Biochemist: Which surface of the DUF1851 domain-containing protein does this 71-residue minibinder cover?

Target: MLTTINENWKWKGVNAIKIIDQNDFGNIIFQNIDNSIWRICPEELECIKIAINLEDFNSLKLDNDFIIDWNFEHLVNKCKEEIGNLELNEKYYLIIPAILGGKYETSNISKINFEELISISADLAFQVNNLANGQRIIFKTLNK

Starting binder: NLPDPNSPEAKEMFRQALRIPIEIATPGDSEDTPYGTLGKSAEEKRVRKLRRTGAVGATAEDRALLRRYEQ

Modelled complex:
Amino acid sequence: MLTTINENWKWKGVNAIKIIDQNDFGNIIFQNIDNSIWRICPEELECIKIAINLEDFNSLKLDNDFIIDWNFEHLVNKCKEEIGNLELNEKYYLIIPAILGGKYETSNISKINFEELISISADLAFQVNNLANGQRIIFKTLNK
Amino acid sequence: NLPDPNSPEAKEMFRQALRIPIEIATPGDSEDTPYGTLGKSAEEKRVRKLRRTGAVGATAEDRALLRRYEQ
């Protein structure tokens, strides 16, 4: 996973050295080479610094707002019931990413390989990084 | 045109990039083409965060924000 993060997110200037945590929606918390702590959020097409070091992050993770946002407990339980359990190396994902207007509903959620989720979301993030807010985006096939 | 997907050139392109091609929608594009609207603002991002958490612990300001973004 570290190689997948670094290959796909290097354009953000990251150099991940340690995975700290992950959730059932393929969000990753990682330590960067400069000791800063970062979060990948695939459905937001996002890789951002959330803490200046591990000590700062250990304080952040006690925050109730962070805990609620990280666990996704209600949605995960609903996904298990309506979509099925995760197999090894599987994650739930939004078919249409949340940043593109996709909703956190089981009708817009499926299962995918974890590394594939990180690779695809990082590629989409790179492609939209310089686009304006409100831009409409079409997913095209390779035959076009 | 892209090369044949089974050709050495296509395999090399996929190996290097692992990309899903996207385009900016123009007026008149087919509605059956999958697409979305890019919501990059901090305000839109906060609305999505509130929705994915079921607004647990939402302040009065958060609930007012959600009302503005209904739809």

Structural biologist: Two binder strands pair with the target strand around Arg136 to Phe139, beside hydrophobic Leu100, Val128 and Leu131. A binder helix faces the target's acidic Glu44, Glu46, Asp65 and Asp69. All structures and binding outcomes here are computed, with no experiment behind them.

Biochemist: What does G39P+R48A do?

Structural biologist: It is predicted to weaken binding greatly. Binder Gly39 originally makes a backbone hydrogen bond to target Ile99, and binder Arg48 a salt bridge to target Glu44. Proline cannot donate a backbone hydrogen bond and alanine has no charge, but the variant cannot be placed reliably, so the cause is uncertain.

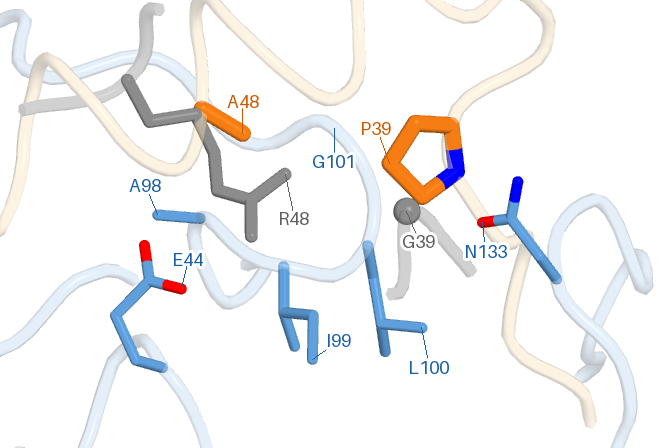
G39P+R48A is overlaid on the earlier pose near target Glu44 and Ile99, with old side chains gray, new ones orange and target residues blue. The close-ups each come from a single predicted structure, whose polar contacts are dashed; the description keeps to bonds found in a majority of the models.

Biochemist: And K49R?

Structural biologist: Predicted affinity is about the same. Arginine keeps lysine's salt bridge to target Asp65 and adds one to Asp69, so either positive residue may suffice. The starting binder remains the parent sequence.

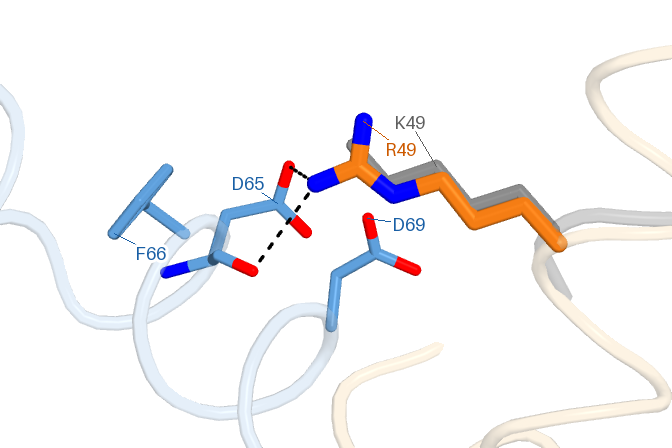
K49R is shown beside target Asp65 and Asp69.

Biochemist: What about G36A?

Structural biologist: This substitution is expected to enhance affinity, and it joins the parent sequence. In the binder's second strand, alanine keeps the backbone bond to target Ile137 and reaches Leu100. Its methyl group probably fills a small hydrophobic gap, although binder Thr37 loses its backbone bond to that leucine.

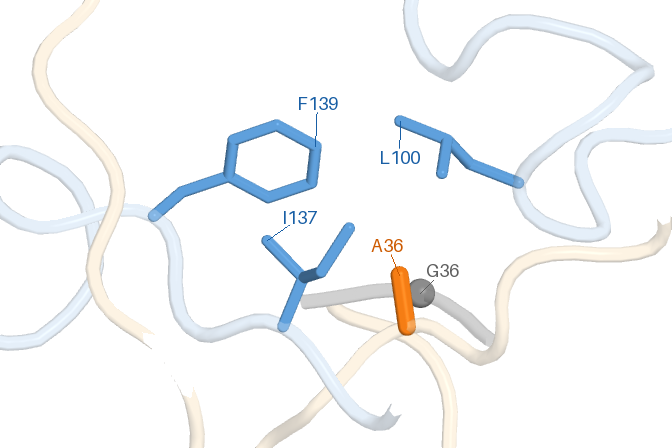
G36A appears with target Leu100, Ile137 and Phe139.

Biochemist: How does R19T+R48L fare?

Structural biologist: A large drop in affinity is expected. Binder position 19, in the first strand, loses its salt bridge to target Asp123, and position 48, in the second helix, loses its bridge to target Glu44. The binder also shifts. Lost charge pairing is a plausible cause, at either site or both.

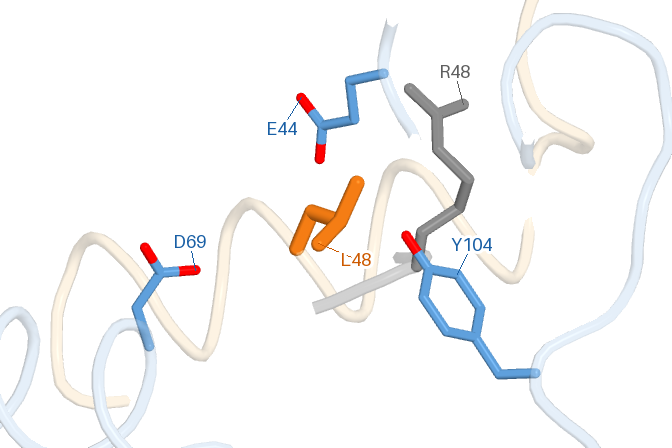
R48L is seen near target Glu44 and Tyr104, with the old binder overlaid on the new pose.

Biochemist: And E23S+L38F?

Structural biologist: The pair is predicted to weaken binding. Serine keeps the backbone bond to target Ile138 but gives up the salt bridge to Lys140. Phenylalanine still meets target Val128 and Leu131 but loses Leu100, perhaps fitting less well than leucine.

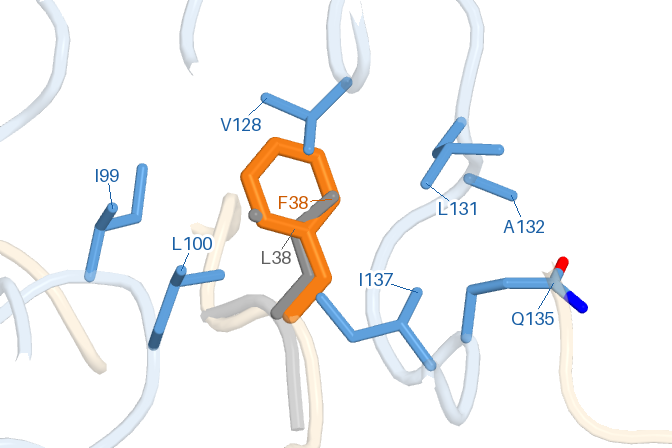
L38F sits among target Leu100, Val128 and Leu131.

Biochemist: What happens with E23M+S41Q?

Structural biologist: Modelled binding hardly changes. Methionine trades the salt bridge for nonpolar contact with target Lys140 and Leu142, while glutamine, in a binder loop, leans against target Asn133. The pose shifts, and these gains may offset the loss.

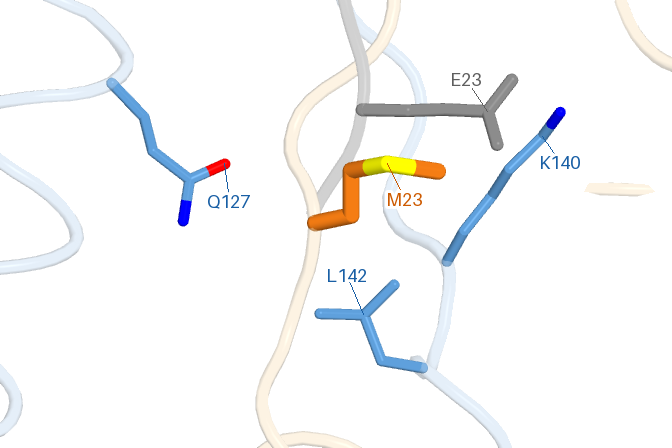
E23M is drawn with target Lys140 and Leu142, with the old binder overlaid on the new pose.

Biochemist: What about Y35R+A36G?

Structural biologist: That is expected to reduce affinity. Binder Tyr35 rests against target Arg136, so arginine there brings like charges together. Glycine removes the methyl contact with target Leu100, undoing the earlier gain. Both probably contribute.

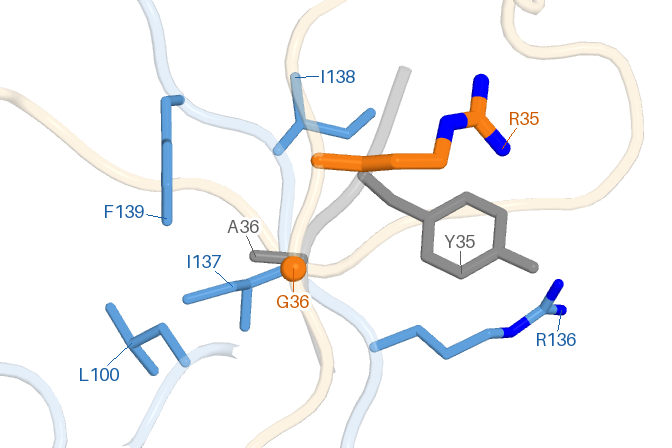
Y35R+A36G is shown with target Leu100, Arg136 and Ile137.

Biochemist: And P21I+E44D?

Structural biologist: Together they are predicted to strengthen binding, and both enter the parent sequence. Isoleucine keeps proline's contacts with target Lys140, while the shorter aspartate, in the second helix, loses a hydrogen bond to target Asn133. Those contacts don't explain the gain. Isoleucine may suit the first strand better, and binder Asn6 gains hydrogen bonds to the backbone of target Gly101 and Lys103.

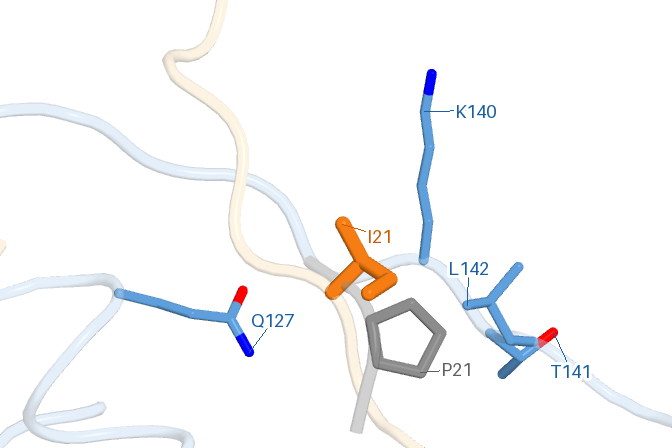
P21I appears beside target Lys140 and Leu142.

Biochemist: What does T37N do?

Structural biologist: It leaves expected affinity much as it is. Threonine lies against target Gly134, whereas asparagine only grazes that area, suggesting this contact matters little.

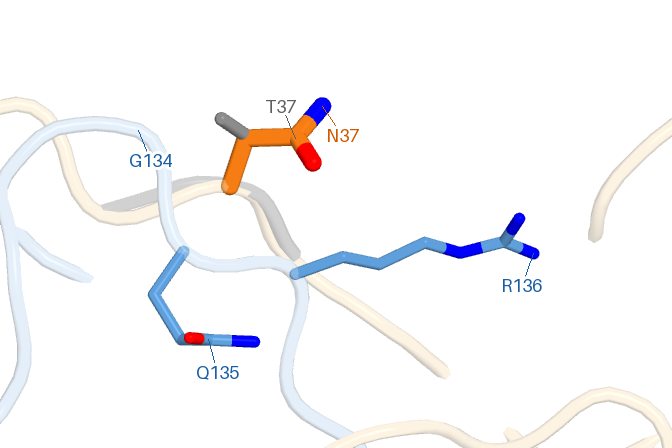
T37N is seen with target Gly134, Gln135 and Arg136.

Biochemist: How about K11L+V56L?

Structural biologist: This variant is expected to enhance affinity and becomes the parent sequence. In the binder's first helix, Leu11 loses lysine's hydrogen bond to target Ser107 but adds Ile95 to its contacts with Ile96 and Asn108. Binder Leu56 touches target Ile68, as valine does. A better hydrophobic match at position 11 is plausible, though neither substitution is tested alone.

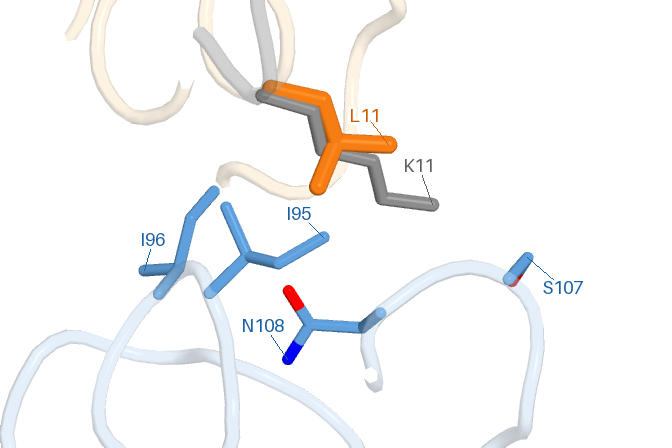
K11L is shown near target Ile95, Ile96 and Asn108.

Biochemist: And E23D+P34S?

Structural biologist: Binding is predicted to weaken sharply. Aspartate keeps the salt bridge to target Lys140 but no longer lies against Ile138. Serine loses the loop proline's backbone bond to target Phe139, and binder Leu11 loses contact with target Ile95 and Ile96. Proline's rigidity may help organize this region.

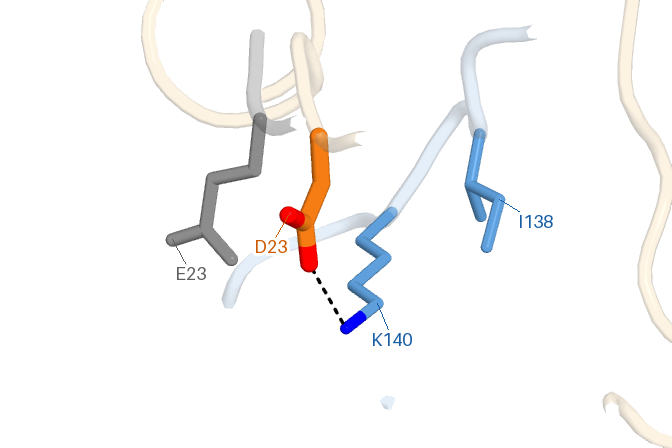
E23D is drawn beside target Ile138 and Lys140.

Biochemist: What about I24P?

Structural biologist: Computed affinity stays roughly level. In the first strand, isoleucine contacts target Leu131 and Gln135, which proline only brushes. The contacts don't readily explain this tolerance.

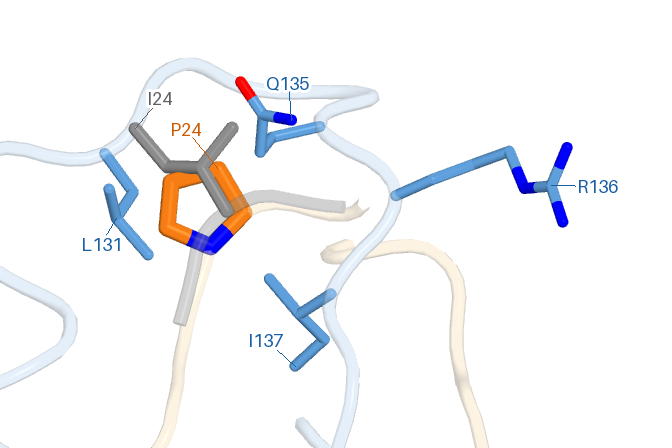
I24P appears with target Leu131 and Gln135.

Biochemist: How does D4A+A36F fare?

Structural biologist: It is expected to reduce affinity. The binder loses Asp4's salt bridge to target Lys103. Phenylalanine keeps alanine's contacts and adds target Ile96, but binder Phe14 loses target Leu100. Crowding, the lost charge or both could be responsible.

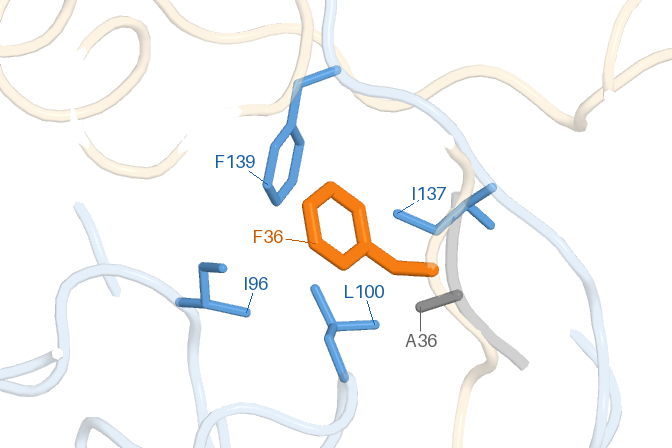
A36F sits among target Ile96, Leu100, Ile137 and Phe139.

Biochemist: And F14Y?

Structural biologist: The added hydroxyl is predicted to weaken binding. From the first helix, binder Phe14 nestles among target Ile95, Ile96, Pro97, Leu100 and Phe139. Tyrosine gains target Thr141 but loses Pro97 and Leu100, suggesting that a polar tip suits this hydrophobic pocket poorly.

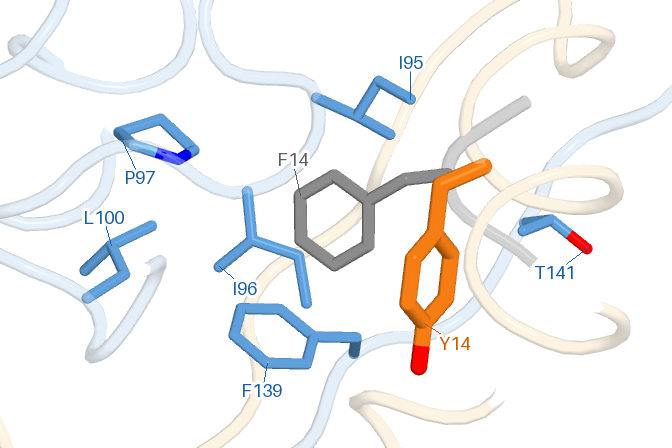
F14Y is shown with target Pro97, Leu100, Phe139 and Thr141.

Biochemist: What happens with A10T+A25S?

Structural biologist: Little change in binding is predicted. Threonine, in the first helix, makes fuller contact with target Ile96. Serine, in a loop, keeps the backbone bond to target Arg136 but loses Ile137. These effects may be minor or may cancel.

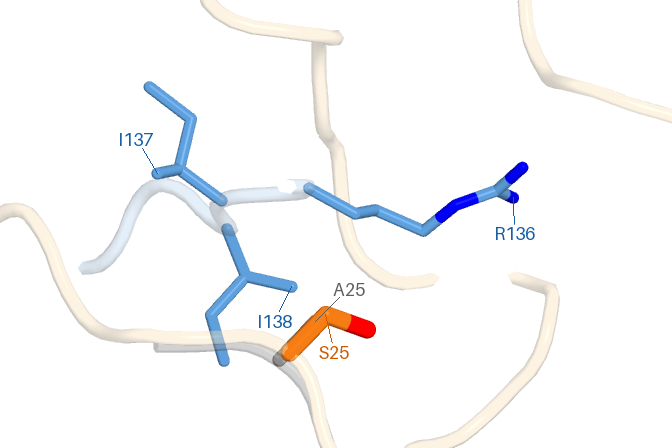
A25S is seen beside target Arg136 and Ile137.

Biochemist: And L11A+A25V?

Structural biologist: That pair is expected to reduce affinity. Alanine scarcely reaches target Ile95, Ile96 and Asn108, while valine preserves the contacts with target Arg136 and Ile137. Losing leucine's bulk seems the likelier cause, though it isn't isolated.

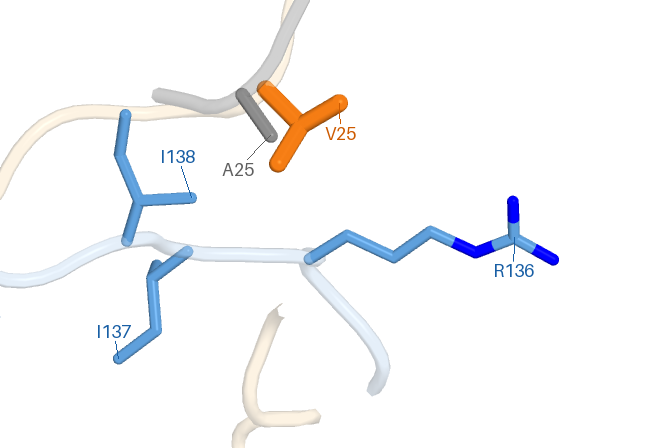
A25V appears with target Arg136, Ile137 and Ile138.

Biochemist: Which design comes out best?

Structural biologist: The one carrying K11L+P21I+G36A+E44D+V56L, which is predicted to bind far more strongly than the starting binder.

Its sequence: NLPDPNSPEALEMFRQALRIIIEIATPGDSEDTPYATLGKSAEDKRVRKLRRTGALGATAEDRALLRRYEQ

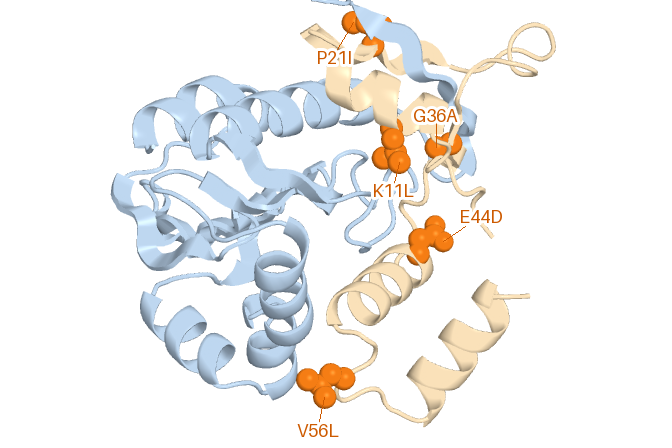
The final complex has the target in pale blue and the binder in pale orange, with side chains that differ from the start as orange spheres.

Biochemist: So what does this target want from a binder?

Structural biologist: The predictions favor backbone pairing with target Gly134 to Leu142, supported by well-fitted hydrophobic side chains. On the binder, that means alanine at 36, phenylalanine at 14 and, less certainly, leucine at 11 and 38 and proline at 34. They also appear to favor complementary charges: binder Arg19, Arg48 and lysine or arginine at 49 facing target acids, and binder Asp4 facing target Lys103. Binder positions 24 and 37 tolerate the substitutions tried.

They disfavor a hydroxyl on binder Phe14. Paired substitutions also caution against a bulky ring at 36 or 38, proline at 39, and a positive charge beside target Arg136.